Designing a minibinder for a chalcone isomerase domain protein

A tyrosine sits in a loop of the target, followed directly by two methionines, offering a binder an aromatic ring beside flexible, greasy side chains. The target is a chalcone isomerase domain-containing protein from a Flavobacteriales bacterium, and the binder is a helical miniprotein of 70 residues. Every structure and binding effect here is computed rather than measured.

Target sequence: MKNALLIISLFFAVLTSNAQKKIAGIEIPTKVNFNETNLELNGAGVRTKYMMDMYVGGLYLTAKNNNGILVMNEDKTMAIKLQIVSSLITTKKMVDAVDEGFKKSTKGKQAELKTEIDKFKAVFSPEIKENDIYDFVYIPEKGTVIYKNSKPVTTIKGLEFKKALFGIWLCSEPADSGLKAAMLGK

Starting binder: SKEALRREMEEALREYKAEVKRLGLEGNGRVRAIYAFHKNMAENVDNYTEDELAEALEILRFTVRRLKAQ

The predicted pose of the binder on its target:
Amino acid sequence: MKNALLIISLFFAVLTSNAQKKIAGIEIPTKVNFNETNLELNGAGVRTKYMMDMYVGGLYLTAKNNNGILVMNEDKTMAIKLQIVSSLITTKKMVDAVDEGFKKSTKGKQAELKTEIDKFKAVFSPEIKENDIYDFVYIPEKGTVIYKNSKPVTTIKGLEFKKALFGIWLCSEPADSGLKAAMLGK
Amino acid sequence: SKEALRREMEEALREYKAEVKRLGLEGNGRVRAIYAFHKNMAENVDNYTEDELAEALEILRFTVRRLKAQ
């Protein structure tokens, strides 16, 4: 039993046709509702580093779309869900990765969004725990609502911030090219 | 130093291999890929920064601890 659980956690990536999708031992919903808008899972994958699964990421849209540049730039309700699957992720590591991600998604213009970026990074303090769930939910005219474990933490206004944030995963230099492809259903 | 990190990574790889054998996991593709990745890294330390080597070592040690708990 122990060996089977370890093997499953190391090698498990199962796609199902049902209401839940199982990835890296985590069941991720295929449909979610935010602000009375129904979103469907467009695709989900795993962020890995040095062969270790760090988090599961899922992209939710109102309709299937495989064009990352269009998705990150459009002014439509969308969400990314991240579920932490490693106890090695710390606030510092996440903040450093987010800083690098914003540098890539803004093509070096992240200073123009410093206030918004600082507000976003603060949601990871004081600590990140294994199994924490973050939802980044963009809603036109309202902004990006950040949820931690289903509780709203903050709202960050602005379409330009939305483009930069979701660009971390969806731009031409994404945080993880395998995760981007999976999020886009590829 | 990179040489010190190389030595620590080789030590962790020996522990990894021992736990893999104890658990009967030698034939598992991902288990072999984890070993090969870190072994290649240890053999090519000049291609990586000290921070990269330290992080990879931390991850390998964590994996060893998980195997020992089985």
């Amino acid at each position: 039993m122990k060996n089977a659980l370890l093997i499953i956690s190391l090698f498990f990536a199962v796609l199902t046709s049902n209401a839940q999708k199982k990835i890296a031992g985590i069941e991720i919903p295929t449909k979610v509702n935010f602000n009375e808008t129904n979103l469907e899972l467009n695709g989900a994958g795993v962020r890995t580093k040095y062969m270790m699964d760090m988090y599961v990421g899922g992209l939710y849209l109102t309709a299937k779309n495989n064009n990352g540049i269009l998705v990150m730039n459009e002014d439509k309700t969308m969400a990314i869900k991240l579920q932490i699957v490693s106890s090695l992720i710390t606030t510092k590591k996440m903040v450093d990765a987010v800083d690098e991600g914003f540098k890539k998604s803004t093509k070096g213009k992240q200073a123009e969004l410093k206030t918004e970026i600082d507000k976003f990074k603060a949601v990871f303090s004081p600590e990140i725990k294994e199994n924490d769930i973050y939802d980044f939910v963009y809603i036109p005219e309202k902004g990006t609502v950040i949820y931690k474990n289903s509780k709203p933490v903050t709202t960050i206004k602005g379409l330009e911030f939305k483009k930069a944030l979701f660009g971390i995963w969806l731009c031409s230099e994404p945080a993880d090219s395998g995760l981007k492809a999976a999020m886009l259903g590829k | 130093s990179k040489e010190a990190l190389r030595r620590e990574m080789e030590e962790a790889l020996r522990e990894y291999k021992a736990e893999v054998k104890r658990l009967g996991l030698e034939g598992n593709g991902r288990v072999r890929a984890i070993y090969a990745f870190h072994k290649n890294m240890a053999e090519n330390v000049d291609n990586y920064t000290e921070d990269e080597l330290a992080e990879a070592l931390e991850i390998l040690r964590f994996t060893v601890r998980r195997l020992k708990a089985q």

The first variant puts valine in place of Ile59, in the binder's third helix, and is classed as affinity-enhancing in the prediction. The starting design has no reliable placement on the target, whereas Val59 settles against the target's Tyr50, Met52 and Leu88. Valine keeps the branched, hydrophobic character with one carbon fewer, which may let the helix sit closer. The mutation is kept.

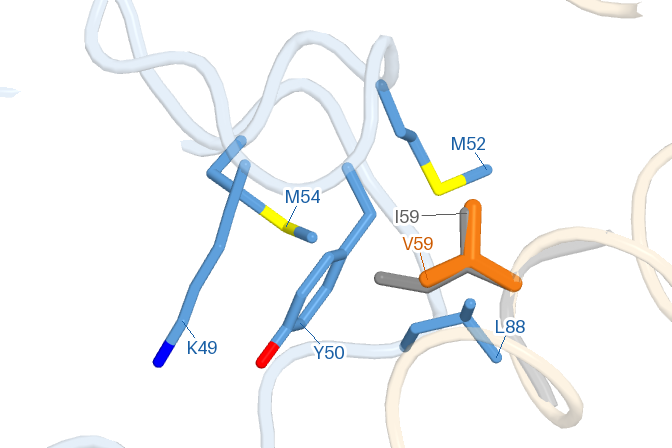
Valine (orange) in place of Ile59 (gray), with target residues including Tyr50, Met52 and Leu88 in blue. Only one of the repeated predictions is pictured each time, with dashes for its possible hydrogen bonds; the text follows the consensus of the predictions, so the two can differ.

With lysines in place of the binder's Glu52 and Glu58, the predicted interaction is greatly weakened. On helix 3, Glu52 grazes target Tyr50 and Glu58 forms a salt bridge with target Lys93; the variant no longer docks convincingly. A lysine facing Lys93 would plausibly be repelled, though either charge reversal could contribute.

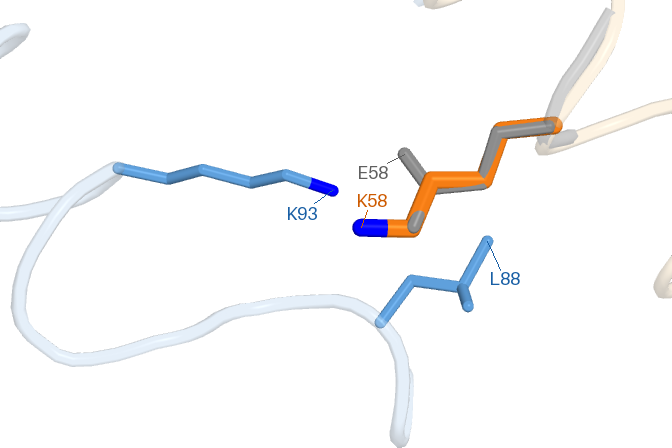
Lysine in place of Glu58, overlaid on the earlier pose, with target Leu88 and Lys93.

Next come tryptophan in place of Glu55 and leucine in place of Ala56, giving a far looser predicted binder than the best design so far. Both original residues lie against target Tyr50, and Glu55 also pairs with target Lys49. No dependable complex remains, perhaps because two larger side chains crowd the tyrosine.

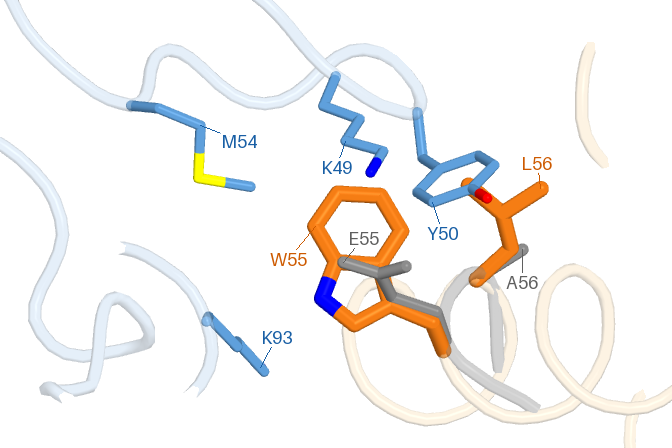
Tryptophan and leucine in place of Glu55 and Ala56, overlaid on the earlier pose, with target Lys49 and Tyr50.

The model suggests that glutamine in place of Glu58, together with phenylalanine in place of Thr63, raises affinity. Thr63 has no consistent partner, but Phe63 reaches from helix 3 to target Met51 and Met52, and methionines suit an aromatic ring. Gln58 trades the salt bridge to target Lys93 for a hydrogen bond and touches target Leu88, while binder Glu55 gains contact with Lys93. This variant alone cannot divide the credit, and both mutations go forward.

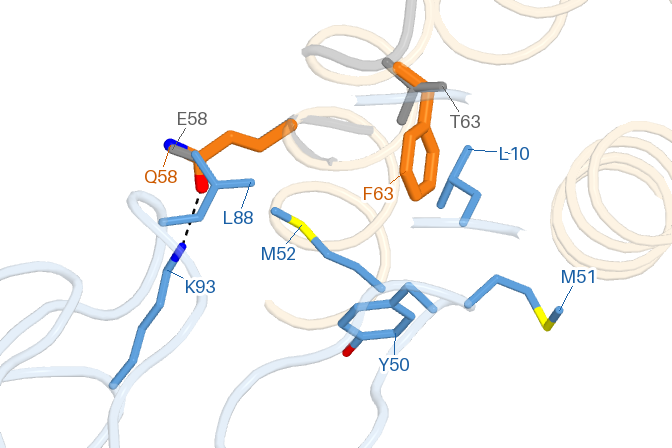
Phenylalanine and glutamine in place of Thr63 and Glu58, with the old binder overlaid on the new pose, near target Met51, Met52, Leu88 and Lys93.

Tryptophan in place of Phe37, on the binder's second helix, is predicted to be strongly affinity-reducing. Phe37 rests on target Tyr50 and Met51, and with tryptophan the binding mode becomes uncertain. The double ring is probably too large for that space.

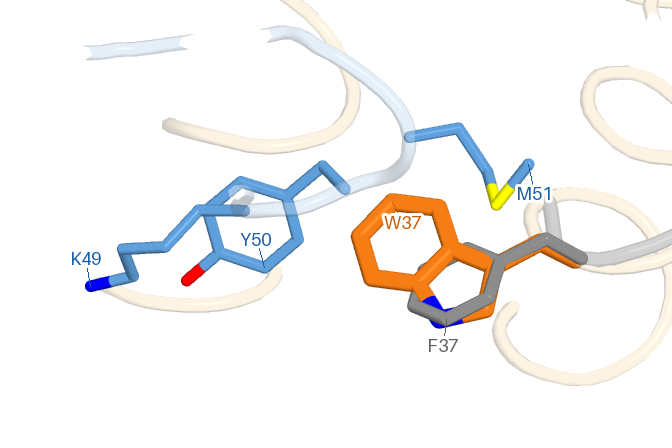
Tryptophan in place of Phe37, overlaid on the earlier pose, with target Tyr50 and Met51.

In the variant with valine in place of Asn28 and isoleucine in place of Arg30, the computed interaction is much weakened. Asn28, in a binder loop, makes no lasting contact, but Arg30 on helix 2 hydrogen-bonds to the backbone of target Met51. Isoleucine's side chain cannot do that, which may be why the variant finds no clear seat.

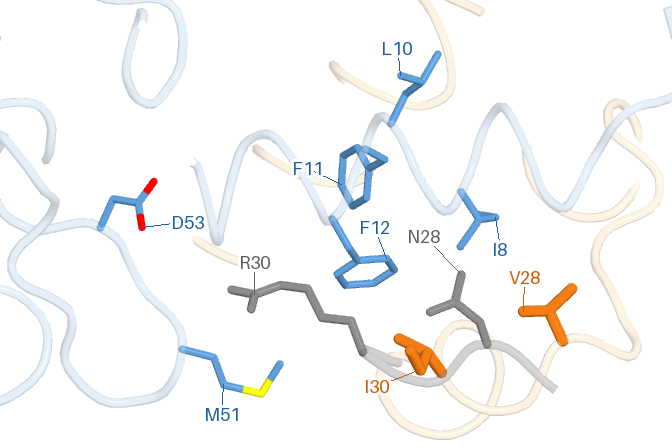
Isoleucine and valine in place of Arg30 and Asn28, with target Phe11, Met51 and Asp53.

Glutamine in place of Glu52 is evaluated next, and the modelled binder is far looser than the best design so far. Glu52 only brushes target Tyr50, yet neutralizing it leaves no trustworthy pose. The contacts do not explain so large a loss.

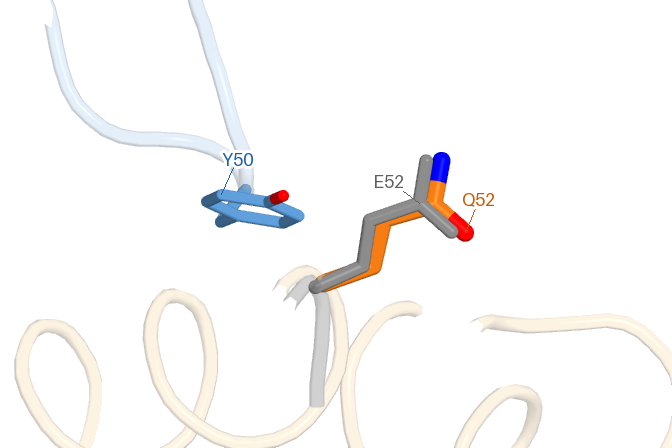
Glutamine in place of Glu52, overlaid on the earlier pose, with target Tyr50.

According to the model, glutamine in place of Ala69 leaves affinity about where it was. Neither side chain, at the end of helix 3, engages the target steadily. Alanine stays.

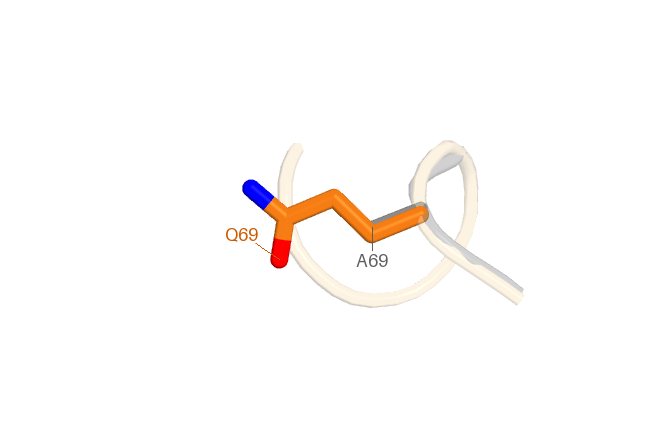
Glutamine in place of Ala69, with the old binder overlaid on the new pose and no target residue near enough to draw.

Glutamate in place of Gln58, a reversion, is computed to be affinity-enhancing. The side chain still leans on target Leu88, and its hydrogen bond to target Lys93 becomes a salt bridge again, so charge pairing seems to be the advantage. This also points to Phe63 as the source of the earlier joint gain. Glu58 is carried forward.

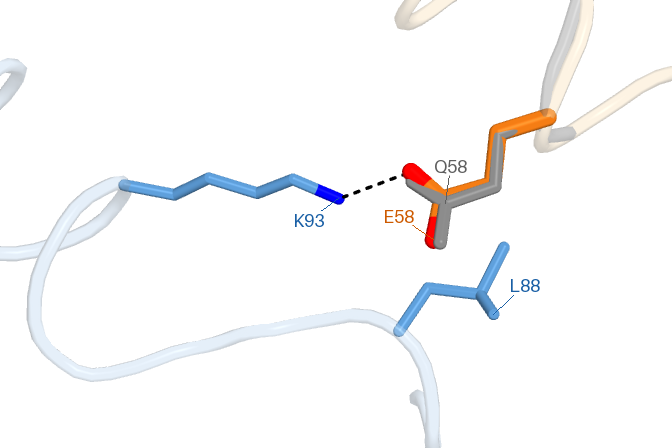
Glutamate in place of Gln58, with target Leu88 and Lys93.

With alanine in place of Val31 and aspartate in place of Glu55, the predicted interaction is strengthened. Position 31, on helix 2, has no regular target contact either way. Glu55 bridges to target Lys49 while touching target Tyr50 and Lys93; the shorter Asp55 stays on the tyrosine and bridges to Lys93 instead. That lysine now has two acidic partners, and both mutations are kept.

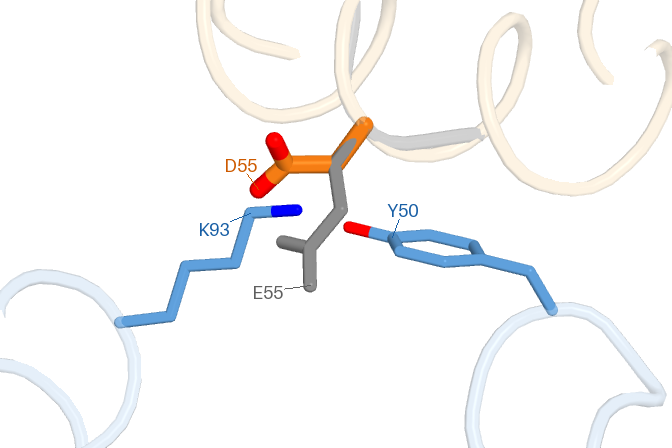
Aspartate in place of Glu55, with the old binder overlaid on the new pose, near target Tyr50 and Lys93.

Putting glutamate back in place of Asp55 gives a looser predicted binder than the best design so far. The salt bridge moves from target Lys93 back to Lys49, and the binder shifts. Since Ala31 is still present, this isolates a benefit of aspartate, whose shorter reach apparently suits Lys93.

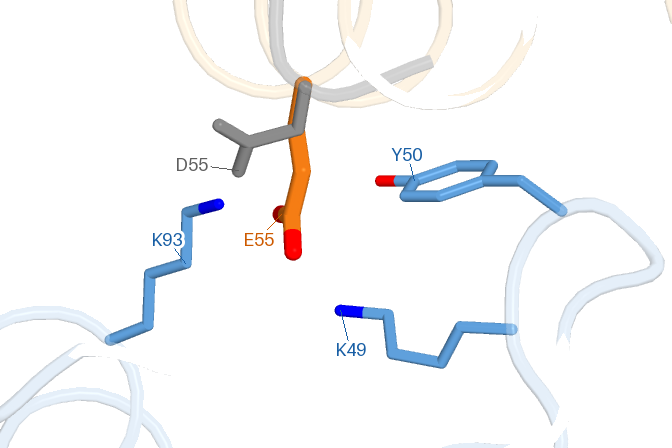
Glutamate in place of Asp55, with target Lys49, Tyr50 and Lys93.

The model suggests that leucine in place of Phe63 leaves affinity far lower. Phe63 covers target Met51 and Met52, and without it the binder cannot be placed reliably. Hydrophobicity alone seems insufficient: neither leucine nor the original threonine offers the ring's broad face.

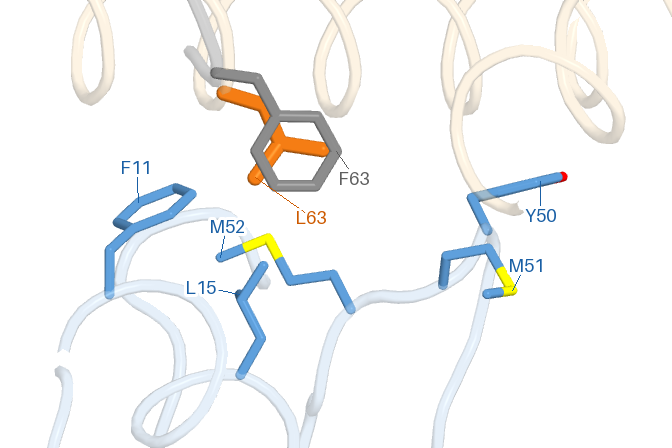
Leucine in place of Phe63, with target Tyr50, Met51 and Met52.

Tryptophan in place of Phe62, combined with leucine in place of Phe63, is predicted to be strongly affinity-reducing. Phe62 normally lies on target Met52 and Leu88, next to Phe63 on the methionines, and the variant has no settled pose. Leu63 is damaging by itself, so little can be concluded about the tryptophan.

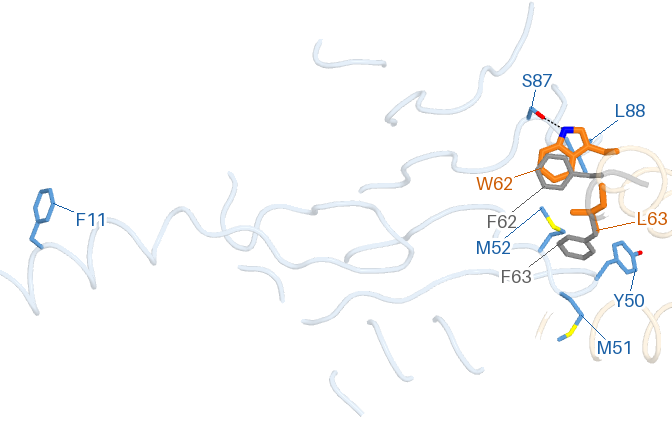
Tryptophan and leucine in place of Phe62 and Phe63, with target Met51, Met52 and Leu88.

In the variant with tyrosine in place of Gly24 and arginine in place of Ala31, the modelled interaction is sharply weakened. Gly24 just reaches target Met1, Ala31 has no steady partner, and yet convincing docking is lost. These contacts explain little; the binder's loop may need glycine's flexibility, or the added bulk may get in the way.

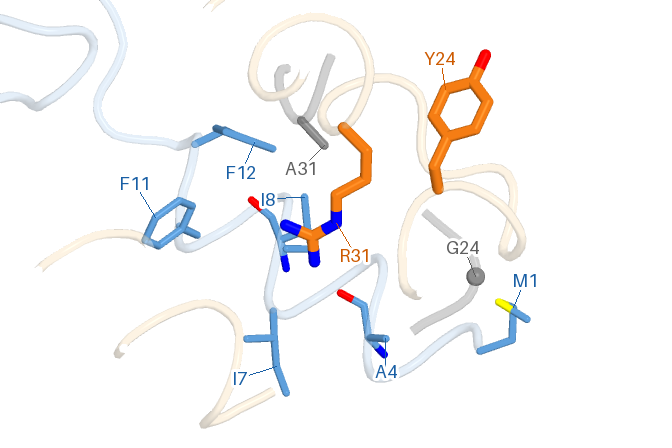
Arginine and tyrosine in place of Ala31 and Gly24, overlaid on the earlier pose, with target Met1, Ile8 and Phe11.

Asparagine in place of Asp55 is the next mutation, and the expected result is a looser binder than the best design so far. Asn55 keeps the contact with target Tyr50 but loses the salt bridge to target Lys93, and the pose moves. As the two side chains are nearly the same size, charge is the likely difference.

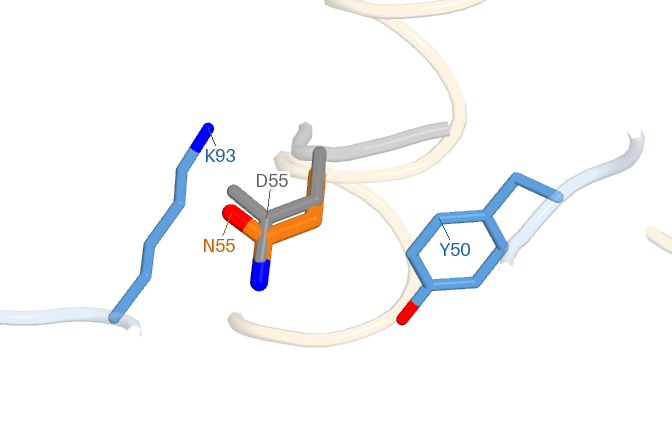
Asparagine in place of Asp55, with target Tyr50 and Lys93.

By the model's estimate, isoleucine in place of Leu23 plus methionine in place of Phe62 lowers affinity. Position 23, on helix 1, loses a glancing touch with target Met1. Met62 still meets target Met52 and Leu88, but the binder repositions. A flexible chain may fill that space less well than a ring, although the two mutations are not separated.

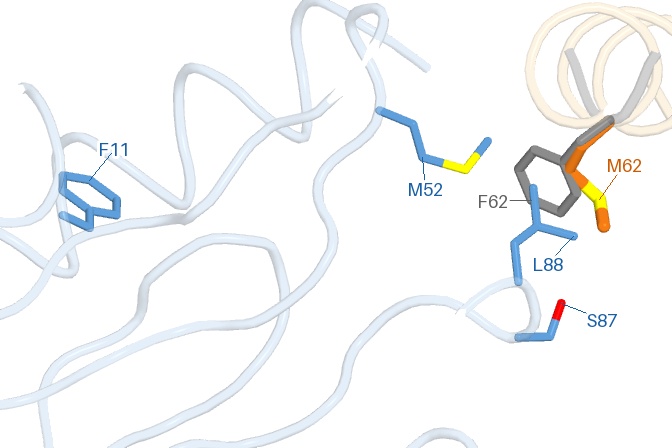
Methionine in place of Phe62, with target Met52, Ser87 and Leu88.

Asparagine in place of Leu67 is classed as roughly affinity-neutral in the prediction. This position, late in helix 3, holds no stable target contact with either a greasy or a polar side chain. Leucine is retained.

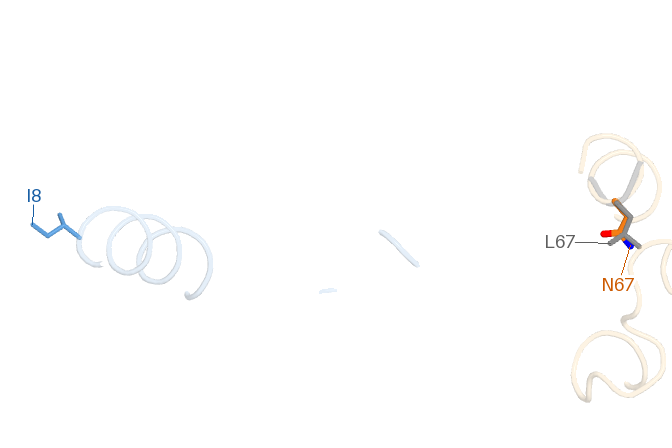
Asparagine in place of Leu67, with target Ile8.

With tyrosine in place of Arg30 and isoleucine in place of Phe37, the predicted interaction is greatly weakened. Helix 2 gives up both the arginine that bonds to the backbone of target Met51 and the ring lying on target Tyr50 and Met51, and no credible complex emerges. Either loss could be responsible.

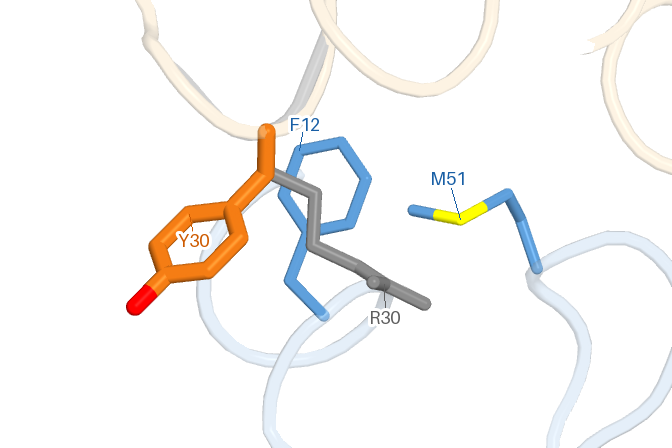
Tyrosine in place of Arg30, overlaid on the earlier pose, with target Phe12 and Met51.

The best design overall carries Ala31, Asp55, Val59 and Phe63. It is predicted to bind far better than the start, through a confidently modelled interface.

Final binder: SKEALRREMEEALREYKAEVKRLGLEGNGRARAIYAFHKNMAENVDNYTEDELADALEVLRFFVRRLKAQ

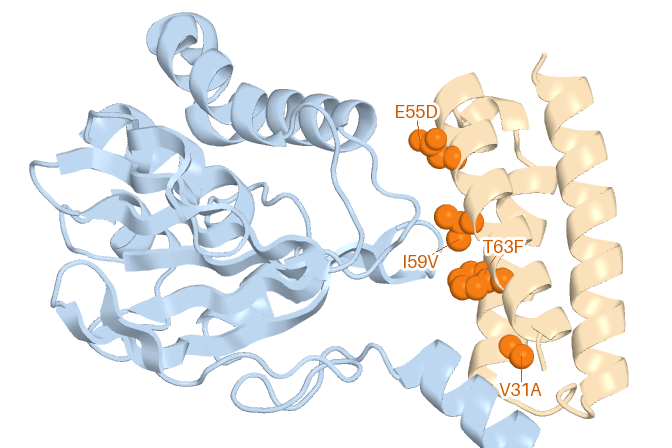
The final complex, with the target pale blue, the binder pale orange and the side chains changed from the start as orange spheres.

The predictions favor a binder that surrounds the target's Tyr50, Met51 and Met52 with two helices. From helix 2, Phe37, His38 and Met41 meet the tyrosine, Ile34 and Phe37 meet Met51, and Arg30 and His38 hydrogen-bond to the loop's backbone. Helix 3 does best with compact side chains near the tyrosine, Ala56 and Val59, and with phenylalanines at 62 and 63 over the target's methionines and Leu88. Target Lys93 prefers negative partners, aspartate at binder position 55 and glutamate at 58.

The predictions disfavor neutralizing those acids or the binder's Glu52, enlarging Phe37, and replacing the ring at 63 with leucine. Added bulk at 55 and 56 or at 24 and 31, and the loss of Arg30 or Phe62, also look unfavorable, though that evidence comes only from paired mutations.